A minibinder for an AAA+ ATPase domain, round by round

The target is an AAA+ ATPase domain-containing protein from an Anaerolineae bacterium, possibly just one domain of it: MNNKPALFVICGDFETGKTRFSQRLALTMHELGWDVAGIVSPAVFQDDVKIAIDALDLRSGERCRLAELIQAGSKLEGPATKRWQFSRETLNWCNFLLRSAVPCDLLMIDELGPLEFERETGMVCGIESIDEGDYLAAVIVIRPNLLAHARRRWPHFEDIELAQTGSDETSTTCWAQKLVPLKT

The starting design is a 65-residue minibinder: MTKEEQEGFDEYSELYKKARAAGRKVPLEELSLEALKFLLSMREKGYAKEYTLEDIRAEIKRKEQ

A model of the two together, with the target as the first chain:
């Protein structure tokens, strides 16, 4: 009998394959019959420069603008990091979706960052839903410099190391094999 | 968010979870005025597309009478 949800923390290279991995894992697990919920944050490029970040709801497939590069000019109203101007309205919607995500089989959040860990704002309902543990597994993606924050917040969940992007399909297959036994 | 906006957010999210578990959307008549106003603000920004602006506004007007 498994009474404890699994939490996996993935640190990845921000400039390669991370969003593709998250979307592929979500799709794979959904096709295996899992209730997959959460938010992933696809990048938007113009001339090979990342100019924006969208939020993609895994349950509905709806996609909306989450953040814009400050240097490219932004009229979004909301919190900002050094590089990114976030939309308060999109964050409010993301937080609704994240609070409503649990219970689920797989909770995926790609990516949590400085707004959440260092400023206690942004997608804070994602952190609350991770804390509640009403899932079989959660997979969250963060940058390596935030791993210490995650370990302090969730010392009782099973933390899982860096994922190196080599072949996205190979990494997804390994992760699906890791997750499937949790649903009996 | 104001206190009223937070109350609407909290109510709608709880009702949404129940409705989803039952395979349905939240009936507008079950929402308080605060929840309807939260929903309206999100719909005006292009979210919550399972409802129309017309239906949300009509229910708000009905509850304010």
């Amino acid at each position: 009998m498994n009474n404890k949800p699994a939490l996996f923390v993935i640190c990845g290279d921000f400039e390669t394959g991370k969003t593709r991995f998250s979307q592929r894992l979500a799709l794979t697990m959904h096709e295996l019959g899992w209730d997959v919920a959460g938010i992933v944050s696809p990048a938007v490029f113009q001339d090979d420069v990342k100019i924006a970040i969208d939020a993609l709801d895994l349950r509905s497939g709806e996609r909306c603008r989450l953040a814009e590069l400050i240097q490219a000019g932004s009229k979004l109203e909301g919190p900002a990091t050094k590089r990114w101007q976030f939309s308060r309205e999109t964050l409010n919607w993301c937080n609704f979706l994240l609070r409503s995500a649990v219970p689920c089989d797989l909770l995926m959040i790609d990516e949590l960052g400085p707004l959440e860990f260092e400023r206690e704002t942004g997608m804070v309902c994602g952190i609350e839903s991770i804390d509640e543990g009403d899932y079989l597994a959660a997979v969250i993606v963060i940058r390596p410099n935030l791993l210490a924050h995650a370990r302090r917040r969730w010392p009782h969940f099973e933390d899982i190391e860096l994922a190196q992007t080599g072949s996205d399909e190979t990494s997804t297959t390994c992760w699906a094999q890791k997750l499937v036994p949790l649903k009996t | 968010m104001t206190k009223e906006e937070q109350e609407g957010f909290d109510e709608y999210s709880e009702l949404y979870k129940k409705a989803r578990a039952a395979g349905r959307k939240v009936p507008l008549e079950e929402l308080s005025l605060e929840a309807l106003k939260f929903l309206l603000s999100m719909r005006e920004k292009g979210y919550a597309k399972e409802y129309t602006l017309e239906d949300i506004r009509a229910e708000i007007k009905r509850k304010e009478q």

The site centers on the target helix carrying Glu89, Trp93, Phe96, Arg99 and Ser100, flanked by Glu62 and Cys64 on a strand and Arg59 and Val102 in loops. The binder meets it with two helices and a loop. However plausible they look, all structures and binding effects here are computed, and none is measured.

Round 1 combines p.Arg20Lys, p.Tyr47Leu and p.Lys49His. The binder's Arg20, in its first helix, lies against target Arg59 and hydrogen-bonds to the Ser100 backbone. In the binder loop, Tyr47 rests on the target's Cys64 and Trp93 and hydrogen-bonds to Thr90, while Lys49 grazes Glu62. Together, the substitutions reduce predicted binding. The variant cannot be placed reliably, but lysine's shorter reach and leucine's missing hydroxyl could each cost a hydrogen bond.

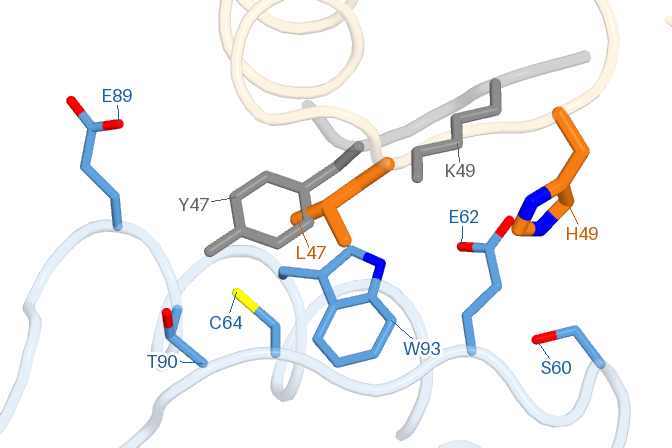
Binder substitutions p.Tyr47Leu and p.Lys49His near target Glu62, Cys64 and Trp93, with old side chains gray, new ones orange and target residues blue. Throughout, dashed lines are the polar contacts of just the one model drawn; only those that persist from model to model count as bonds in the text.

Round 2 tries p.Tyr12Asp, p.Lys45Gln and p.Ala48Lys on the starting design. Tyr12, in the first helix, leans on target Phe96; Lys45, in the second, forms a salt bridge with Glu89; and Ala48, in the loop, brushes Trp93. This variant is one to drop, with far worse predicted binding. Its pose is uncertain, though putting a carboxylate beside Phe96 is a plausible culprit.

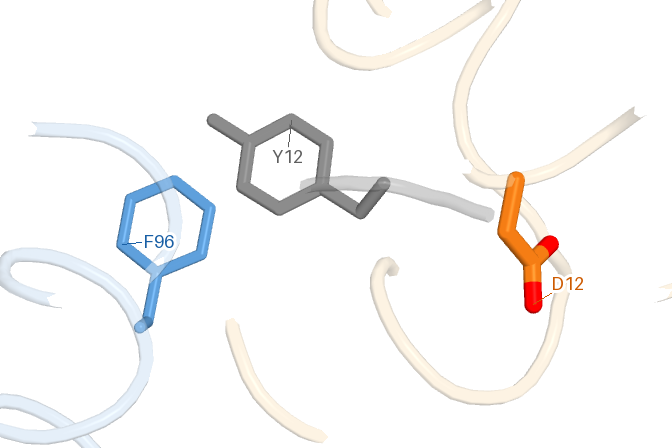
Binder p.Tyr12Asp beside target Phe96, overlaid on the earlier pose.

Round 3 makes p.Arg20Met alone, replacing the arginine that sits by target Arg59 and bonds to the Ser100 backbone. By the model's reckoning, this is a far weaker binder than the best design so far. No dependable pose emerges. Methionine removes a like-charge pairing but cannot donate a side-chain hydrogen bond, which suggests that the bond matters more than the repulsion.

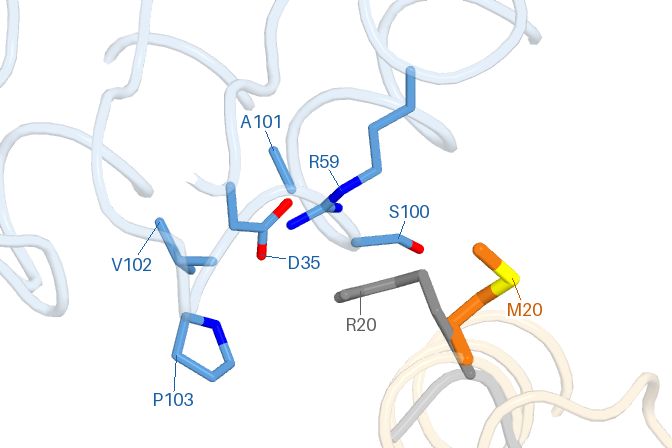
Binder p.Arg20Met near target Arg59 and Ser100, overlaid on the earlier pose.

Round 4 is p.Ser13Tyr, at a small first-helix residue tucked against the target's Phe96 and Arg99. In a word, the prediction is worse. The new contacts are unresolved, but a tyrosine ring is probably too bulky for the space between the two helices.

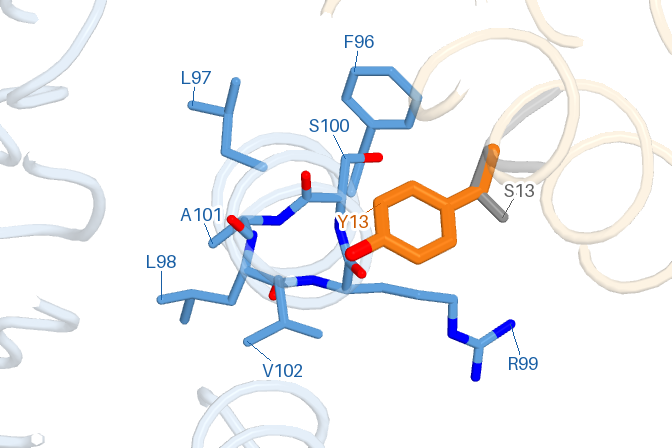
Binder p.Ser13Tyr near target Phe96, Arg99 and Ser100, overlaid on the earlier pose.

Round 5 brings p.Phe9Gln, p.Tyr16Arg and p.Lys17Arg to the first helix. Phe9 nestles among the target's Asn95, Phe96, Arg99 and Cys125, Tyr16 covers Phe96 and Ser100, and Lys17 touches Ser100. Versus the best design so far, the variant is expected to bind far worse. It finds no convincing placement, perhaps because polar side chains replace aromatic rings around Phe96.

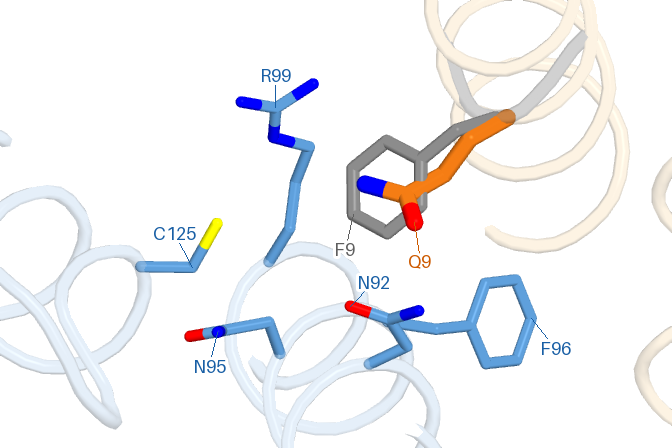
Binder p.Phe9Gln among target Asn95, Phe96, Arg99 and Cys125, overlaid on the earlier pose.

Round 6 joins p.Phe9Leu, p.Lys17Ile and p.Tyr47Leu. The old residues contact the target around Phe96, at Ser100, and at Cys64, Thr90 and Trp93, respectively. Compared with the best design so far, its computed binding is judged far worse. With no trustworthy pose, the blame cannot be divided, but hydrophobicity alone seems not to replace the original shapes and polar groups.

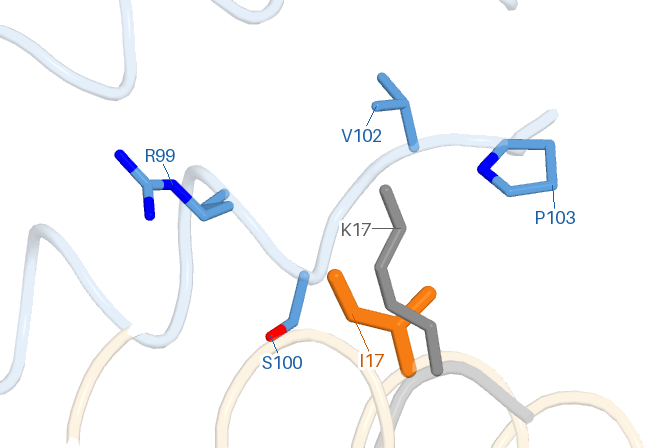
Binder p.Lys17Ile near target Ser100 and Val102, overlaid on the earlier pose.

Round 7 tests p.Tyr47His, at the loop residue that lies on target Cys64 and Trp93 and bonds to Thr90. In this binder, the substitution greatly boosts predicted binding, and the variant becomes the best design so far. His47 keeps the packing and trades the Thr90 hydrogen bond for bonds to Glu62 and Trp93, while binder Met42 loses touch with Trp93. A compact ring with polar nitrogens seems well suited to a spot that is part aromatic and part acidic.

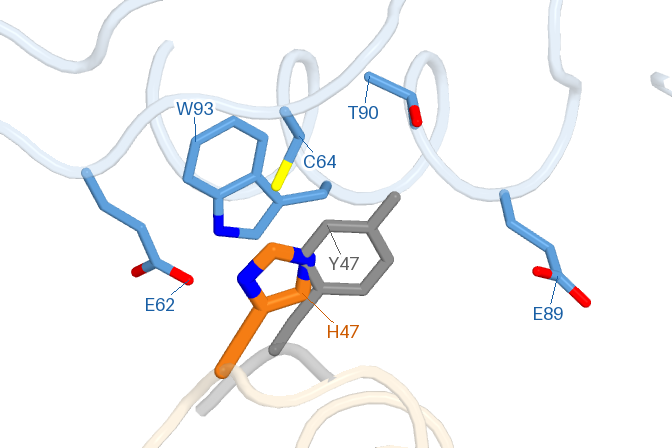
Binder p.Tyr47His among target Glu62, Cys64, Thr90 and Trp93.

Round 8, now with His47 in place, tries p.Lys45Ile. Lys45 both packs against target Glu89 and pairs with its charge. The prediction is no real gain and no real loss, so the substitution is not kept. Ile45 still touches Glu89 without the salt bridge, suggesting that the charge pair adds little, as is common on protein surfaces.

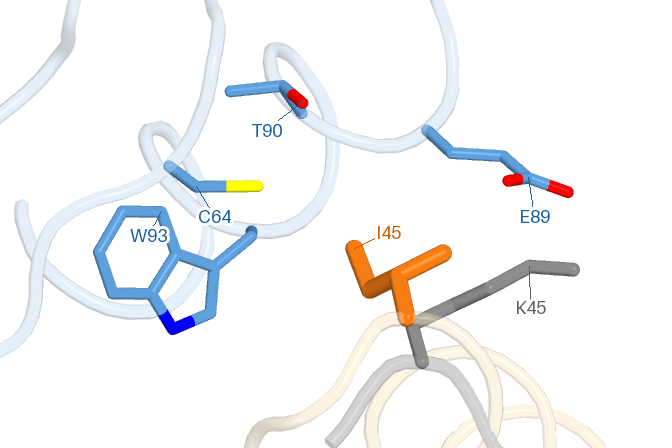
Binder p.Lys45Ile near target Glu89 and Trp93.

Round 9 combines p.Tyr16Met, p.Arg20Asp and p.Lys45Asn. Tyr16 covers the target's Phe96 and Ser100, Arg20 bonds to the Ser100 backbone beside Arg59, and Lys45 pairs with Glu89. The model rates this a much weaker binder than the best design so far and cannot settle its pose. Aspartate might seem a natural partner for Arg59, but it cannot donate the backbone hydrogen bond, and losing the Tyr16 ring may add to the cost.

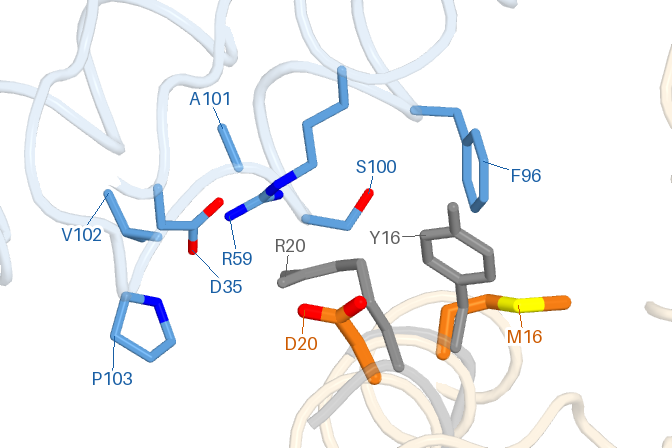
Binder p.Arg20Asp and p.Tyr16Met near target Arg59, Phe96 and Ser100, overlaid on the earlier pose.

Round 10 is p.Asp10Asn, at a first-helix residue that forms a salt bridge with target Arg99. Summed up in a word, the predicted effect is neutral, and Asp10 stays. Asn10 hydrogen-bonds to the same arginine, so a polar partner appears sufficient here, charged or not.

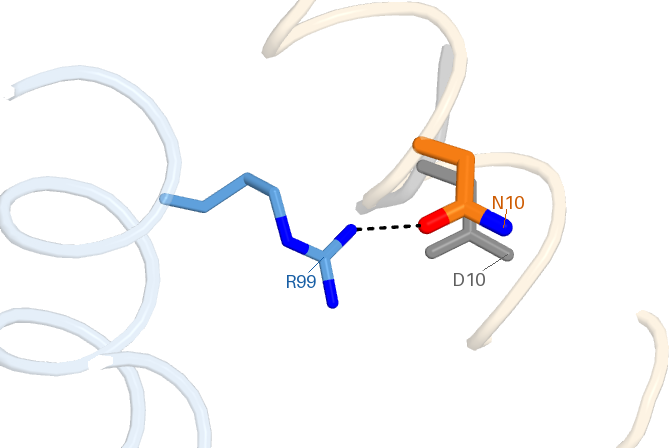
Binder p.Asp10Asn beside target Arg99.

Round 11 makes p.Ser13Thr, p.Lys17Arg and p.His47Tyr. Ser13 touches the target's Phe96 and Arg99, Lys17 touches Ser100 and now bonds to the Val102 backbone, and His47 bonds to Glu62 and Trp93. Against the best design so far, the trio is predicted to bind far worse. The pose is unclear, but undoing the histidine gain of round 7 probably explains much of the drop.

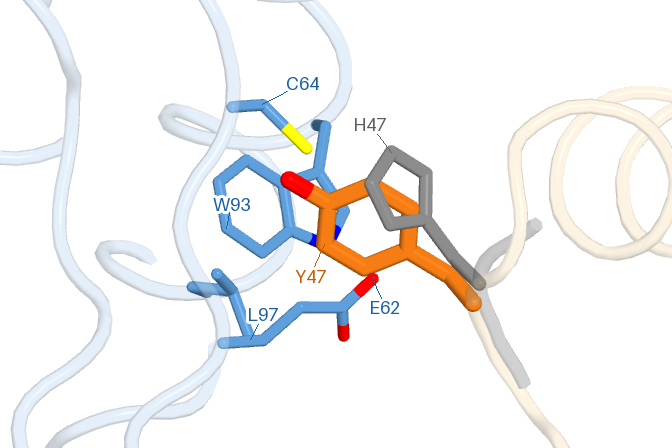
Binder p.His47Tyr near target Glu62, Cys64 and Trp93, overlaid on the earlier pose.

Round 12 tries p.Ser13Asp, p.Tyr16Leu and p.Met42Tyr. All three old residues, including Met42 in the second helix, touch target Phe96; Ser13 also meets Arg99, and Tyr16 meets Ser100. When the variant is assessed, its computed binding comes out far worse. There is no reliable structure to inspect, though adding a charge and reshaping the packing around one ring could well spoil the fit.

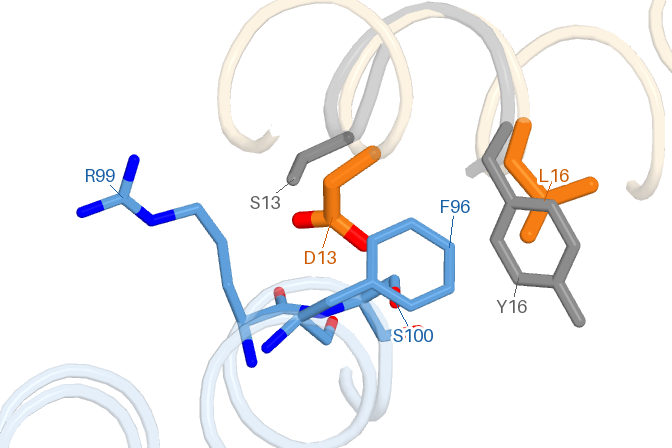
Binder p.Ser13Asp and p.Tyr16Leu near target Phe96, Arg99 and Ser100, overlaid on the earlier pose.

Round 13 combines p.Glu5Gln, p.Ser13Val and p.Lys45Ile. Glu5, in the first helix, has no lasting target contact, Ser13 sits against the target's Phe96 and Arg99, and Lys45 pairs with Glu89. These substitutions boost predicted binding, and all three carry forward in the new best design so far. Val13 keeps the serine's partners, Ile45 rests on Glu89, and Gln5 stays clear of the target. Binder Met42 shifts from Phe96 to Asn92 and Trp93, and His47 loses its hydrogen bond to Trp93. Since p.Lys45Ile alone was neutral, a small nonpolar valine against Phe96 is the likeliest source of the gain, though no variant isolates it.

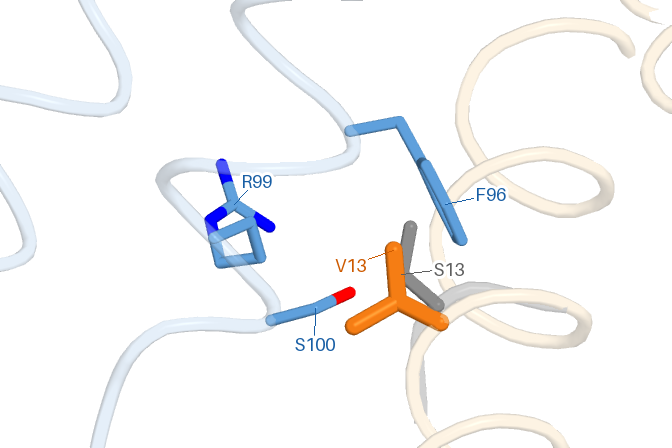
Binder p.Ser13Val near target Phe96, Arg99 and Ser100.

Round 14 applies p.Val13Thr, p.Lys17Arg and p.His47Tyr to that design. Val13 packs against the target's Phe96 and Arg99, Lys17 meets Ser100 and the Val102 backbone, and His47 bonds to Glu62 while touching Cys64 and Trp93. The variant is dropped, as it is predicted to bind far worse. Thr13 and Arg17 keep the old contacts, and Ile45 gains Trp93. Tyr47 lies against Glu62, Trp93 and Phe96 but gives up Cys64 and the Glu62 hydrogen bond, which is the likeliest cost.

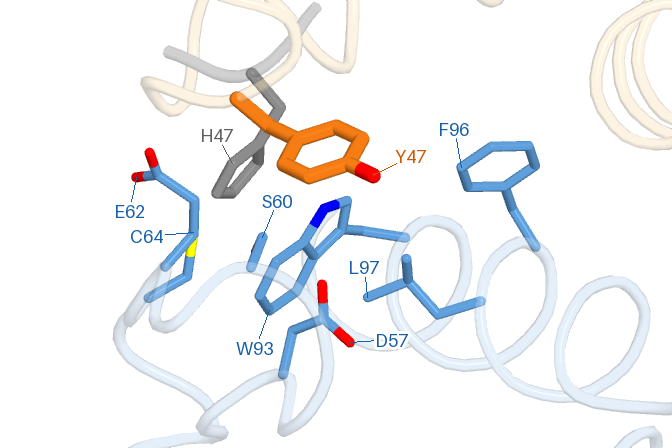
Binder p.His47Tyr among target Glu62, Cys64, Trp93 and Phe96.

Round 15 brings p.Tyr12Val, p.Tyr16Met and p.Met42Ser. Both tyrosines lean on target Phe96, Tyr16 also on Ser100, and Met42 spans Asn92 and Trp93. By the model's estimate, this is a far weaker binder than the best design so far. Val12 and Met16 still reach Phe96, but the Ser100 contact goes and Ser42 holds on to nothing. The binder's Arg20 and Glu50 also sit close to like charges, target Arg59 and Glu62. Thinner packing and repulsion may both contribute.

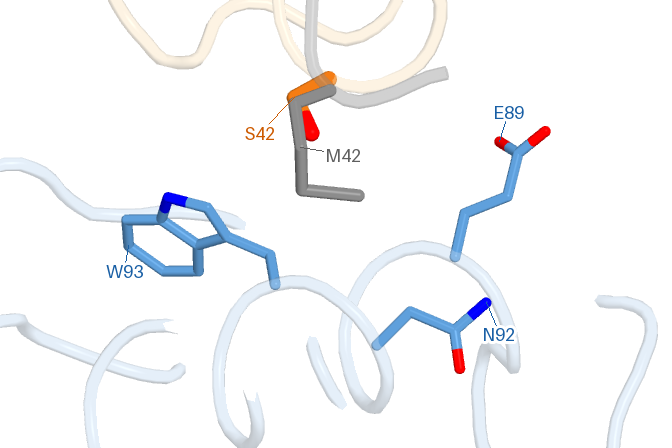
Binder p.Met42Ser near target Glu89, Asn92 and Trp93.

Round 16 tests p.Val13Ile, p.Tyr16Arg and p.Ile45Lys. Val13 and Tyr16 both contact target Phe96, along with Arg99 and Ser100 respectively, and Ile45 touches Glu89. The short verdict on predicted binding is much worse. The model offers no firm pose. As in round 5, arginine at position 16 is a suspect, since it puts a charge where a ring covered Phe96.

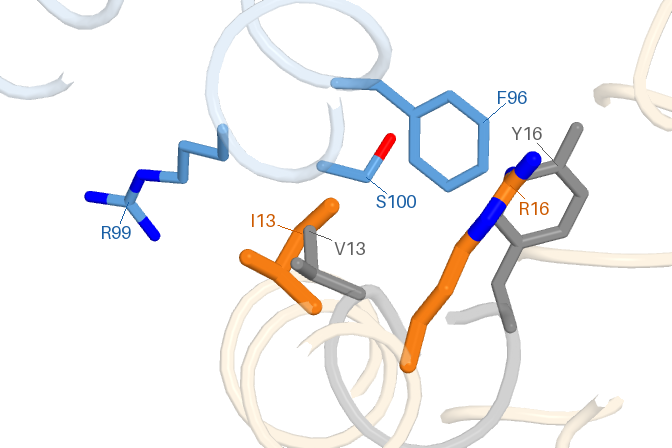
Binder p.Val13Ile and p.Tyr16Arg near target Phe96, Arg99 and Ser100, overlaid on the earlier pose.

Round 17 takes p.Val13Ile by itself, at the valine resting on the target's Phe96 and Arg99. Versus the best design so far, it is expected to bind worse. Ile13 keeps both partners and reaches Ser100, while binder Met42 loses Asn92. Even one extra carbon may nudge the helices apart, consistent with the tight space suggested by tyrosine in round 4.

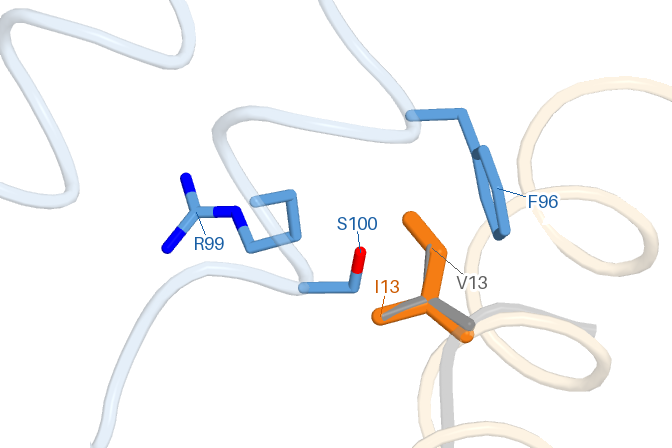
Binder p.Val13Ile against target Phe96, Arg99 and Ser100.

Round 18 combines p.Val13Thr, p.Lys17Arg and p.Ile45Lys. Val13 meets the target's Phe96 and Arg99, Lys17 meets Ser100 and the Val102 backbone, and Ile45 meets Glu89. Set against the best design so far, its modelled binding is judged far worse. Yet Thr13 adds Ser100, Arg17 adds Val102 packing and a salt bridge to target Glu132, and Lys45 regains its Glu89 bridge. His47 bonds to Trp93 again, and Met42 moves from Asn92 and Trp93 to Phe96. The contacts do not readily explain the drop, though threonine's hydroxyl may sit poorly against Phe96.

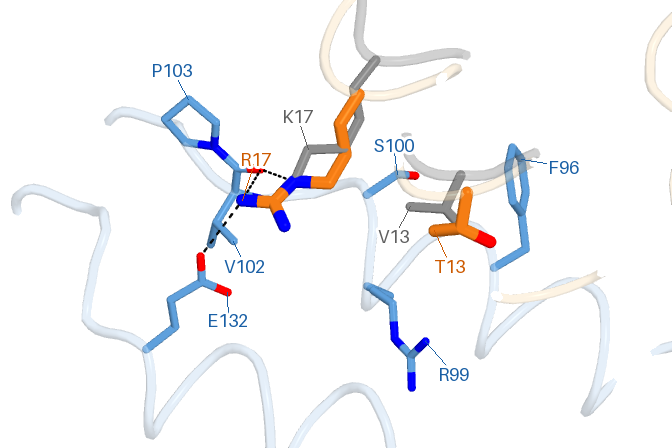
Binder p.Lys17Arg and p.Val13Thr near target Phe96, Ser100, Val102 and Glu132.

The best design overall comes from round 13 and carries p.Glu5Gln, p.Ser13Val, p.Lys45Ile and p.Tyr47His. It has a confidently modelled interface and is predicted to bind far better than the start: MTKEQQEGFDEYVELYKKARAAGRKVPLEELSLEALKFLLSMREIGHAKEYTLEDIRAEIKRKEQ

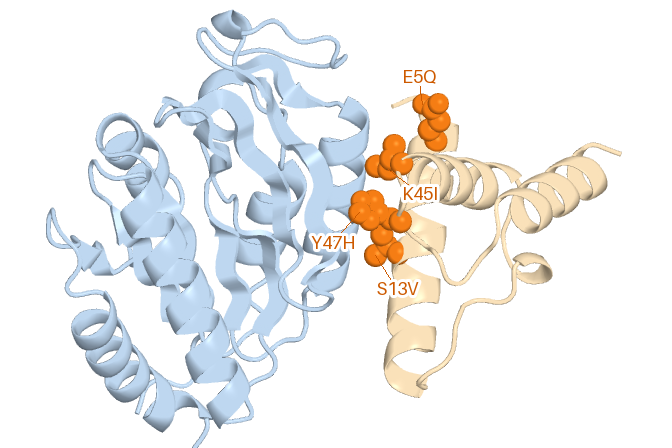
The final complex, with the target pale blue, the binder pale orange and side chains that differ from the start as orange spheres.

For this target, the predictions favor a close-fitting, largely aromatic cover for Phe96, supplied by the binder's Phe9, Tyr12, Tyr16 and Phe38, although the first three were changed only in combinations and Phe38 never. Binder position 13 seems to want a small nonpolar residue such as valine, and Met42 supplies packing on target Asn92 and Trp93. The clearest preference is histidine at binder position 47, lying on target Cys64 and Trp93 and bonding to Glu62.

At the rim, the predictions favor keeping the binder's Arg20 and Lys17, which bond to the target backbone at Ser100 and Val102. Charge seems optional at binder position 10, facing Arg99, and at 45, facing Glu89. They argue against bulk at 13, methionine at 20, a return to tyrosine at 47 and, less directly, polar or smaller replacements for the rings around Phe96. Extra salt bridges alone are no sign of better predicted binding.